Shaping a nanobody to a Casjensviridae transcriptional regulator

The surface this nanobody covers on its target, a transcriptional regulator from Casjensviridae, brings together short stretches of helix, a loop with several nonpolar side chains, and an acidic C-terminal tail. Positive and negative charges both feature on it.

The target sequence is: MRRDLTLDSLDSADARVRYLLRRIALMLDPPYGRLNAICEKYNWHETTVSRWQRLGCVPRDKASILHKDFNREIGFNLEDLVGDDIAE

The starting nanobody is: QVQLQESGGGLVQAGGSLRLSCAASGITISSYMVAWYRQTPGKQRERIAIIRLSGRIEYVDSVKGRFTISRDDAKNTMYLQMNSLIPEDTAVYYCNLARLSDFDVLEFWGRGTQVTVSS

In silico complex, binder last:
């Protein structure tokens, strides 16, 4: 399976990243889905994930971690989190 | 020391045009995504235009068709052409450079330039 059908309806890298980070946050912190819950899980700085959401991209190493941990439940490609903006 | 310096802001009548420039020093912009943000008092800074590293350009709906972001890597400068201005466009405009590294975001901001659109 199976790509999340909402992802197919989103037409920008920004929208896909925002959607996925919110979905992951909701899985970690129901019912509130605070983005900071992601930072708490991985011991990342408290503003890290909100910055990614604002920029519409996640660094590949971090995206790989999230993909490994959440892909089975949400059904997305690594590129949906990386977006178009990784220089390296 | 990295610095981003905006210019080209000011007062303009509704329907008019402005071209904002942002010159970078202490950094080469070619490996960064470039963006323009704007902020009105009491609101969060909003990204209105971006050129991603892939070259893809994205705008928020409120400026699409009226604003054009561009970059000139040889001049180390980015631009925002603003046409058909409306009073709602009144804000402080900021240029932004951003690049993701392995573990974090490297980001630089300009000081901002005021754009005021009178009706």
């Amino acid at each position: 399976m199976r790509r999340d059908l909402t992802l197919d309806s989103l037409d920008s890298a920004d929208a896909r990243v925002r959607y996925l980070l919110r979905r992951i946050a909701l899985m970690l912190d129901p019912p509130y889905g605070r983005l900071n819950a992601i930072c708490e899980k991985y011991n990342w700085h408290e503003t890290t994930v909100s910055r990614w959401q604002r920029l519409g991209c996640v660094p590949r190493d971090k995206a790989s971690i999230l993909h490994k941990d959440f892909n089975r439940e949400i059904g997305f490609n690594l590129e949906d989190l990386v977006g178009d903006d990784i220089a390296e | 020391q990295v610095q981003l310096q905006e210019s080209g802001g000011g007062l303009v009548q509704a329907g008019g045009s402005l071209r904002l420039s942002c010159a970078a020093s202490g950094i080469t912009i070619s490996s960064y995504m470039v963006a323009w943000y704007r902020q009105t008092p009491g609101k969060q800074r909003e990204r209105i235009a971006i050129i991603r590293l892939s070259g893809r350009i994205e705008y928020v709906d409120s400026v699409k068709g009226r604003f054009t972001i561009s970059r000139d890597d040889a001049k180390n400068t980015m631009y925002l052409q603003m046409n058909s201005l409306i009073p709602e466009d009144t804000a402080v405009y900021y240029c932004n450079l951003a690049r993701l590294s392995d573990f974090d975001v490297l980001e630089f901001w300009g000081r901002g330039t005021q754009v005021t659109v009178s009706s």

Residues are numbered sequentially along each chain, without an antibody numbering scheme. Every structure and outcome here is a computer prediction, untested by experiment. Each mutant is built from and compared with the best design so far, called the parent. All edits are in the binder, which starts with no reliable placement on the target.

Seemingly, the R52K mutant's predicted affinity is lower than the parent's. Lysine keeps the positive charge at this CDR2 position but gives up arginine's broad, hydrogen-bonding tip. Neither design docks convincingly, so contacts cannot explain the difference.

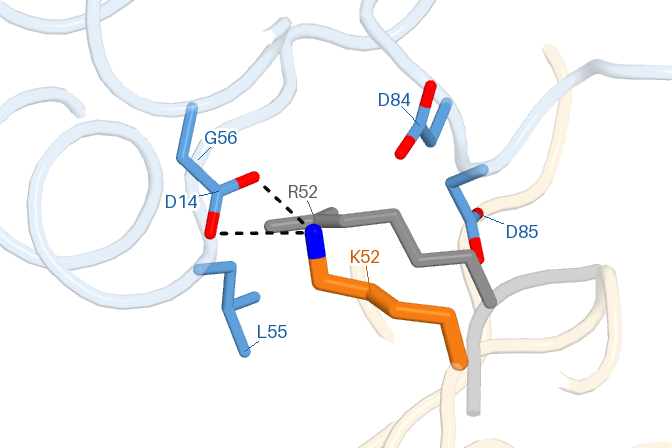
R52K near target D14, L55, D84 and D85, with the old side chain gray, the new one orange and target residues blue, as in all the close-ups. Here and below, any dashes link polar atoms that lie close in one sampled model; only those that persist from model to model count as bonds in the text.

The binder bearing R52L and E58M in CDR2 and D102G in CDR3 underperforms the parent in the prediction. Three charged side chains become neutral, but the placement stays uncertain and no single edit can be blamed.

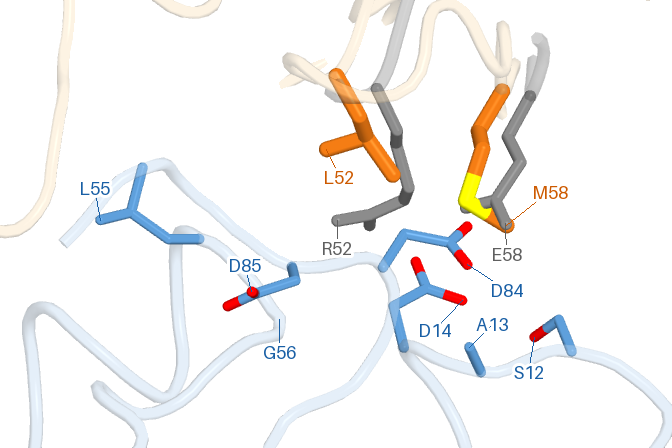
R52L and E58M near target S12, D14, L55, D84 and D85.

With S54V in CDR2, predicted binding improves, and the binder now has a credible pose. Valine rests against target D84 while its backbone hydrogen-bonds to target D85. Its compact, branched side chain may help settle the loop beside the tail. This mutant becomes the parent.

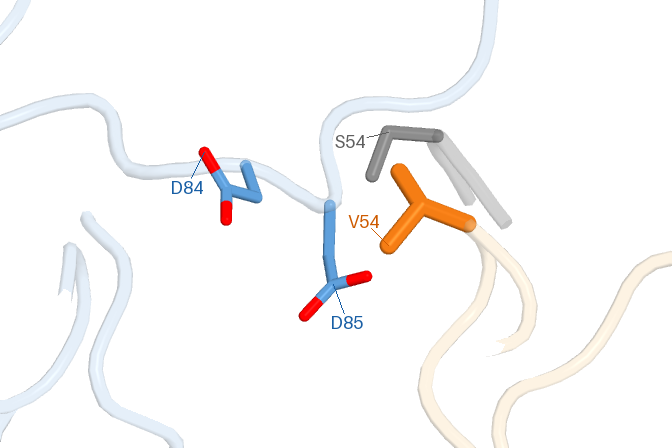
S54V beside target D84 and D85.

In the computational screen, S101Q in CDR3 is predicted to weaken binding sharply. The serine only grazes target P59, R60, I86 and A87, yet with glutamine the model cannot place the binder reliably. Such light contacts do not explain the loss, and the parent keeps serine.

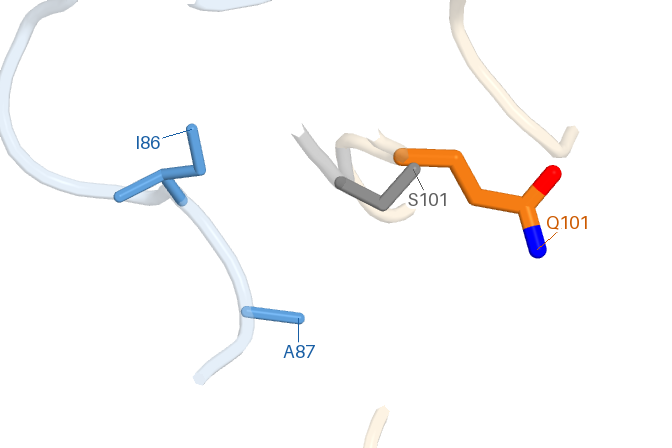
S101Q, laid onto the parent's pose, near target I86 and A87.

For the mutant pairing V54L with D104N, computed binding is weaker than the parent's, and the pose becomes uncertain. Binder V54 sits against target D84, while D104 in CDR3 just brushes target R51 and P59. Leucine may fit less well, or the lost negative charge may matter near that arginine.

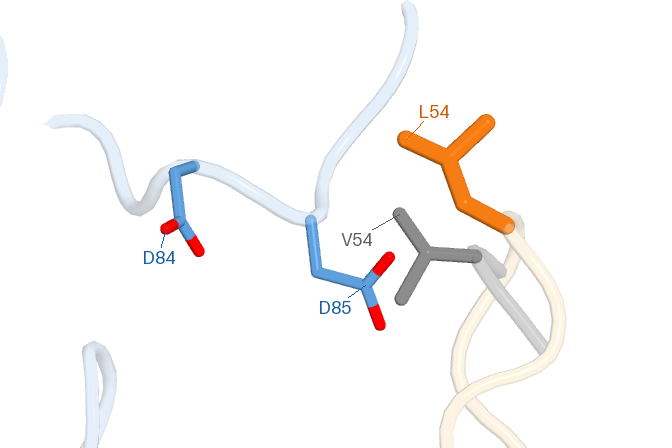
V54L beside target D84 and D85.

Should the binder carry L53R, E58Q and D102Y, its affinity is expected to rise. In CDR2, binder E58 sits uncomfortably near the like-charged target D14, and neutral glutamine turns that into a hydrogen bond. Leucine 53 lies against target D85 and A87, with a backbone hydrogen bond to D85; arginine instead packs against D85 and I86. In CDR3, tyrosine gives up the aspartate's salt bridge to target R60, but keeps the backbone pairing with R60 and D61 and rests on both.

Elsewhere, binder F103 gains a backbone hydrogen bond to target K62, and binder E107 a salt bridge to target R51. Binder V54 loses its hold on the tail, and binder R99 leaves target A87. Relieving the charge repulsion plausibly helps, though the credit is shared, and all three edits carry forward.

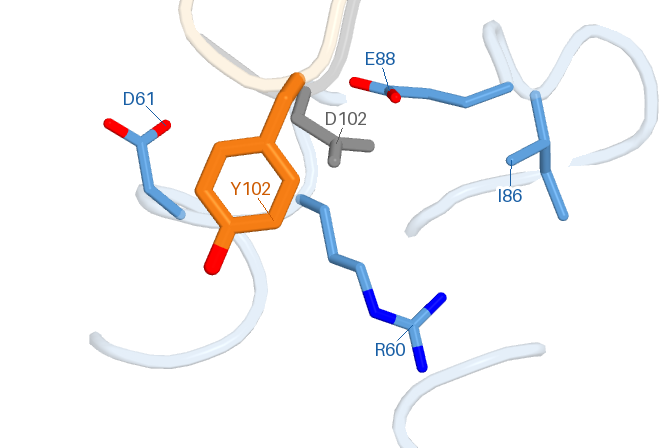
D102Y among target R60, D61, I86 and E88.

With R52K and R56S together, the modelled affinity appears lower than the parent's. Binder R52 packs against and forms a salt bridge with target D14, and hydrogen-bonds to the backbone of target L55, despite lying near target R18. Lysine pairs with D14 and D84 but loses the packing and that hydrogen bond. Serine, meanwhile, abandons binder R56's salt bridges to target D14 and D84. These aspartates seem better served by the two arginines, which stay.

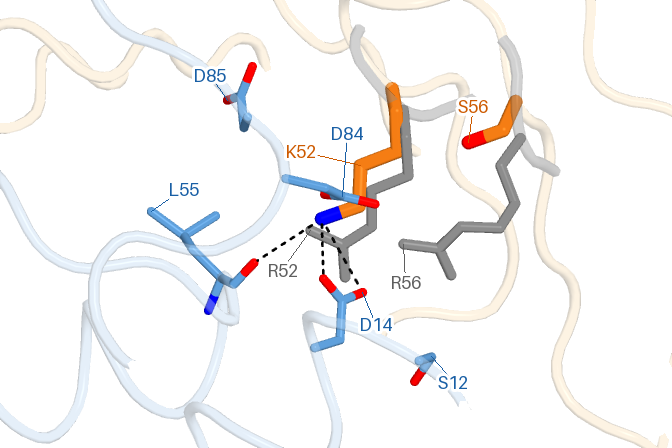
R52K and R56S with target S12, D14, L55, D84 and D85.

The binder bearing L100V and S101Q is predicted to outperform the parent by a wide margin. Leucine 100 in CDR3 lies against target C57, V58, P59 and D85. The shorter valine keeps the loop contacts, trades D85 for nonpolar I86, and pairs backbone to backbone with target A87. Glutamine 101, like serine, only skims the surface. In CDR2, binder R53, V54 and R56 gain packing on target A87, D84 and S12 respectively, while binder V105 loses its hydrogen bond to target R51 and its packing on L55.

Since S101Q alone does badly on an earlier parent, valine is the likelier contributor, perhaps by letting the tail lie closer, but it is never tried alone. Both edits join the parent.

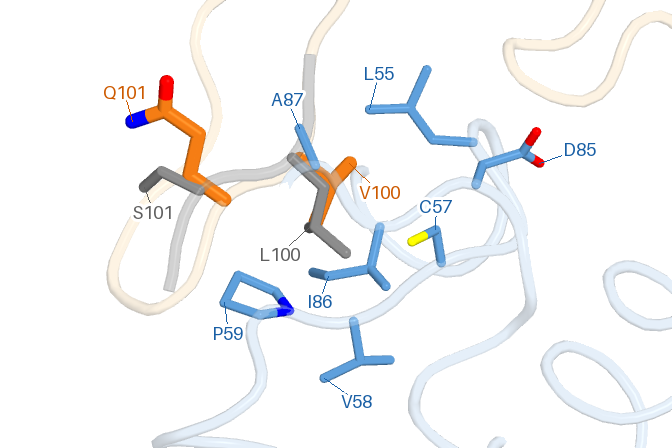
L100V and S101Q with target C57, V58, P59, D85, I86 and A87.

When Y102N is combined with E107G, predicted binding suffers badly and no dependable pose remains. The edits remove the tyrosine ring that rests on target R60 and D61, and the CDR3 glutamate that by now forms salt bridges with target R51 and R54. Either loss could be responsible.

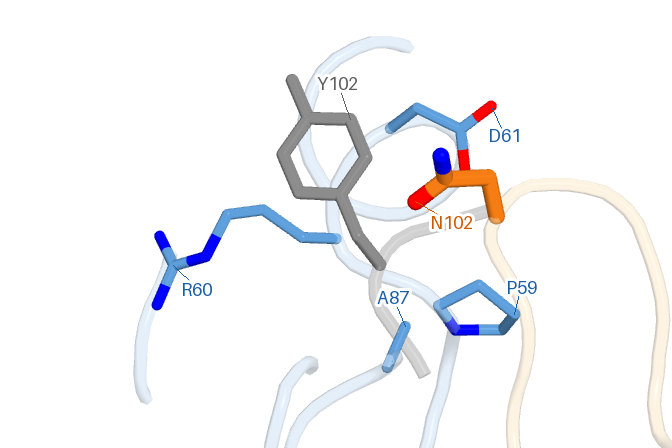
Y102N near target P59, R60, D61 and A87.

V54N, V100T and E107D together are predicted to weaken binding greatly, again leaving the placement uncertain. Asparagine makes the contact with target D84 polar, threonine brings a hydroxyl to the nonpolar patch around target V58 and I86, and aspartate shortens the reach toward target R51 and R54. Each is a plausible cost, but none is isolated.

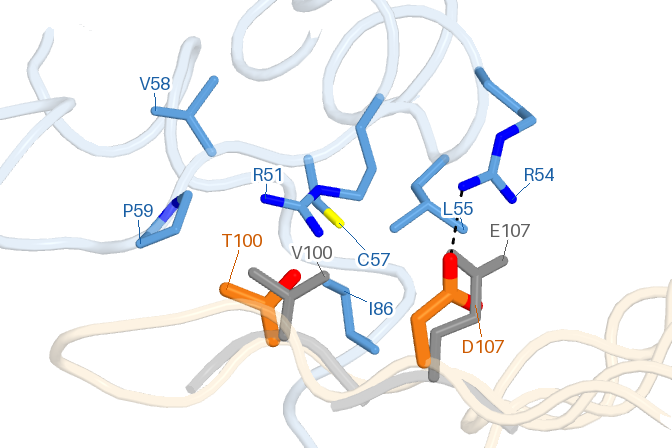
V100T and E107D with target R51, R54, C57, V58, P59 and I86.

For the mutant with R53F, Q58V and Q101R, computed binding is much weaker than the parent's. Phenylalanine keeps the contacts with target D85 but loses arginine's packing on A87 and its hydrogen bond to the I86 backbone. Valine cannot hydrogen-bond to target D14, and binder R56 loses its salt bridge to target D84. Position 101 still only grazes the target, so the visible damage lies in CDR2's polar contacts.

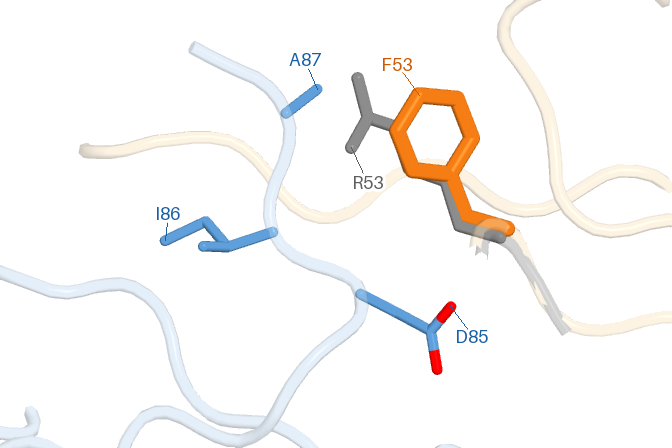
R53F beside target D85, I86 and A87.

Should the binder carry R53H and F103G, its expected affinity falls steeply. Histidine retains only the packing on target D85, without arginine's hydrogen bonds to the tail. Glycine gives up phenylalanine's packing on target D61 and the backbone hydrogen bond to K62. Binder M33 and R56 also slip off target L55 and S12, suggesting a wider loosening.

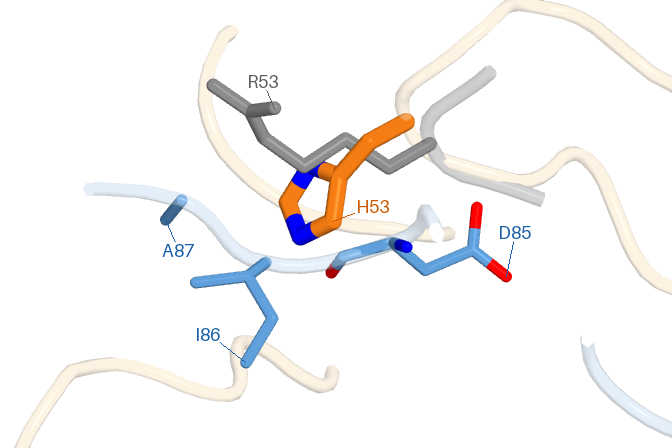
R53H beside target D85, I86 and A87.

The R56H, A98D and Y102R mutant seems to have far lower affinity than the parent in the model. Histidine makes no lasting contact where arginine reaches target S12, D14 and D84. Arginine 102 keeps the backbone pairing with target R60 and D61 but not tyrosine's packing. Aspartate 98 stays against target L55 and adds a salt bridge to target R54. Binder V105 gains contact with target L55, while binder M33 loses it and V100 leaves target V58. The new ion pair apparently cannot offset the losses.

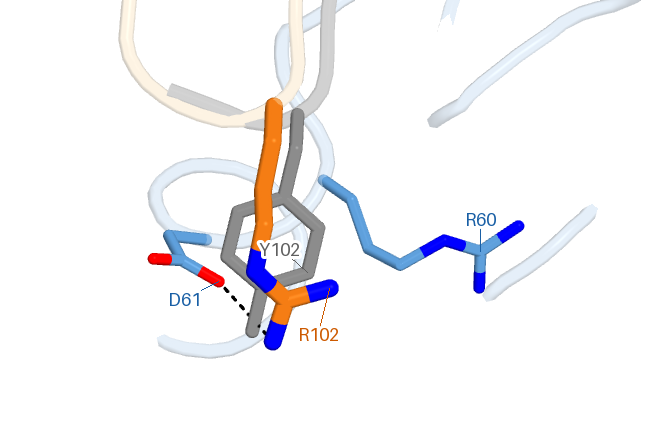
Y102R beside target R60 and D61.

The binder bearing R56T and Y102G falls far short of the parent in the prediction and cannot be placed with confidence. Threonine has no charge to offer target D14 and D84. Glycine has no side chain to lay on target R60 and D61, and its flexibility may also unsettle the backbone pairing there.

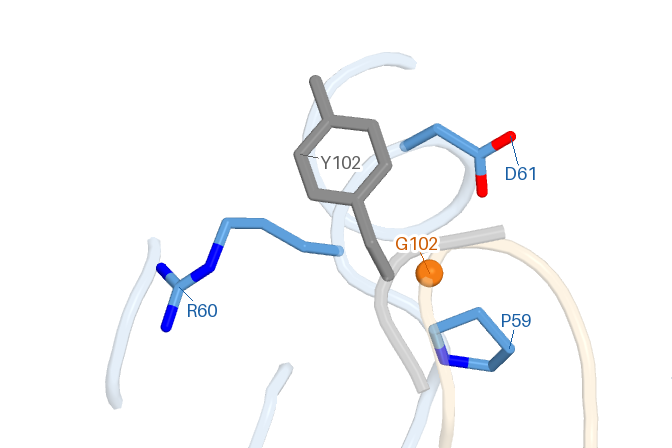
Y102G, laid onto the parent's pose, near target P59, R60 and D61.

With V100L, Q101T and F103S, modelled binding suffers heavily. Leucine still touches target C57, V58 and P59, but loses valine's contact with I86 and the backbone pairing with A87. Threonine barely meets the target, and serine keeps the backbone hydrogen bond to target K62 without covering D61. Binder V105 gains packing on target L55, but binder R53, R56 and R99 lose theirs on target D85, S12 and A87. This fits the idea that valine suits the tail better, though three edits share the result.

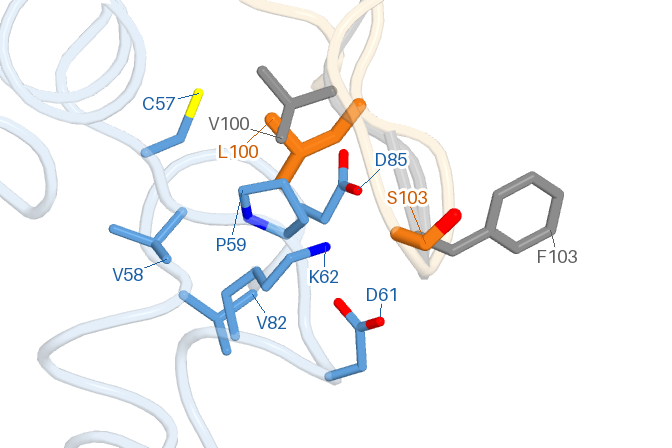
V100L and F103S with target C57, V58, P59, D61, K62 and D85.

The screen predicts that R53V with Q58N weakens binding markedly. Valine holds on to target D85 but not I86 or A87. Asparagine has glutamine's amide on a shorter arm and no longer bonds to target D14, while binder R56 leaves target S12. Reach appears to matter along with chemistry.

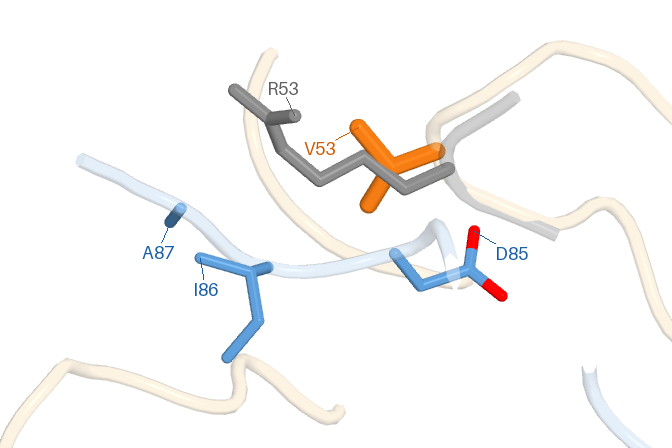
R53V beside target D85, I86 and A87.

For R99G in CDR3, predicted binding is weaker than the parent's. Arginine rests against target A87, whereas glycine makes no stable contact. This lone edit suggests that the side chain contributes, through that packing or by steadying the loop.

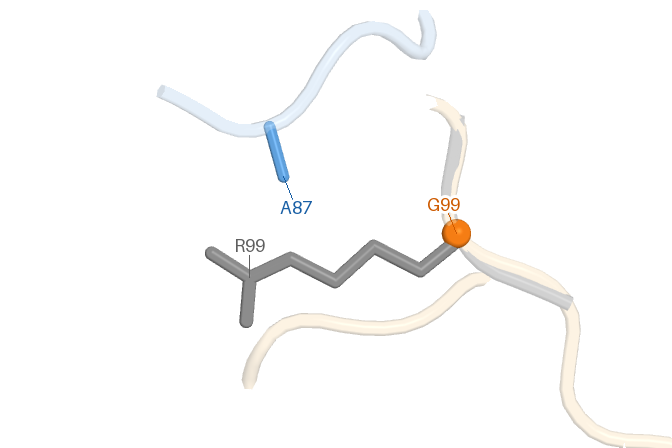
R99G near target A87.

Should the binder carry V100F and Q101F, its affinity is expected to drop sharply, and its pose becomes unreliable. Valine fits between the target's C57 to P59 loop and its tail, while glutamine lies at the fringe. Two bulky rings may crowd this space, nonpolar though much of it is.

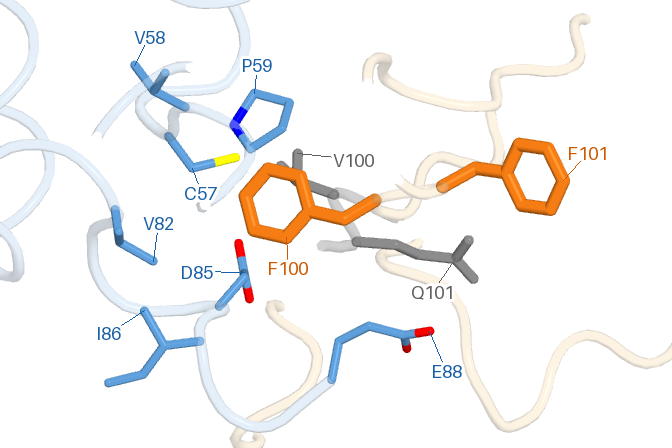
V100F and Q101F with target C57, V58, P59, D85, I86 and E88.

Seemingly, the E107Y mutant's computed affinity is far below the parent's, and it has no trustworthy pose. Tyrosine cannot replace glutamate's salt bridges to target R51 and R54. This edit stands alone, and the glycine and aspartate mutants also fare badly, so both the charge and the length of glutamate probably matter.

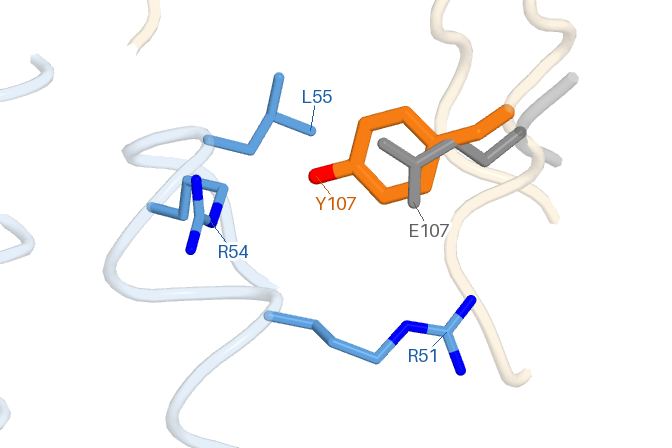
E107Y near target R51, R54 and L55.

The best design overall carries L53R, S54V, E58Q, L100V, S101Q and D102Y. It is predicted to bind far better than the start, with a confidently modelled interface.

Its sequence is: QVQLQESGGGLVQAGGSLRLSCAASGITISSYMVAWYRQTPGKQRERIAIIRRVGRIQYVDSVKGRFTISRDDAKNTMYLQMNSLIPEDTAVYYCNLARVQYFDVLEFWGRGTQVTVSS

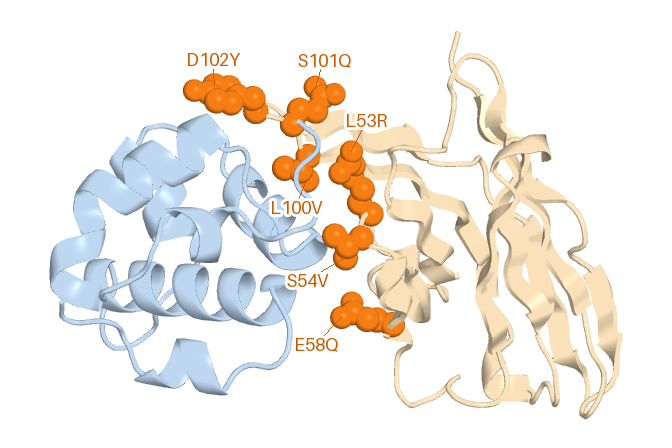
The final complex, with the target pale blue, the binder pale orange and side chains that differ from the start as orange spheres.

The predictions favor a binder that meets the target's acidic D14, D84 and D85 with a positively charged CDR2. That means arginines at binder positions 52, 53 and 56, a compact valine at 54, and at 58 a neutral glutamine long enough to reach target D14. In CDR3, they favor valine at 100 between the target's loop and tail, arginine at 99 against target A87, and aromatic residues at 102 and 103 along target R60 to K62. Binder E107 has the best individual support, pairing with target R51 and R54, while the role of 101 remains unclear.

The predictions argue against a negative charge beside target D14, shortened side chains at the polar contacts, bulk or polarity at binder position 100, and loss of the CDR3 rings or of glutamate 107. Most of these preferences are inferred from edits made in combination.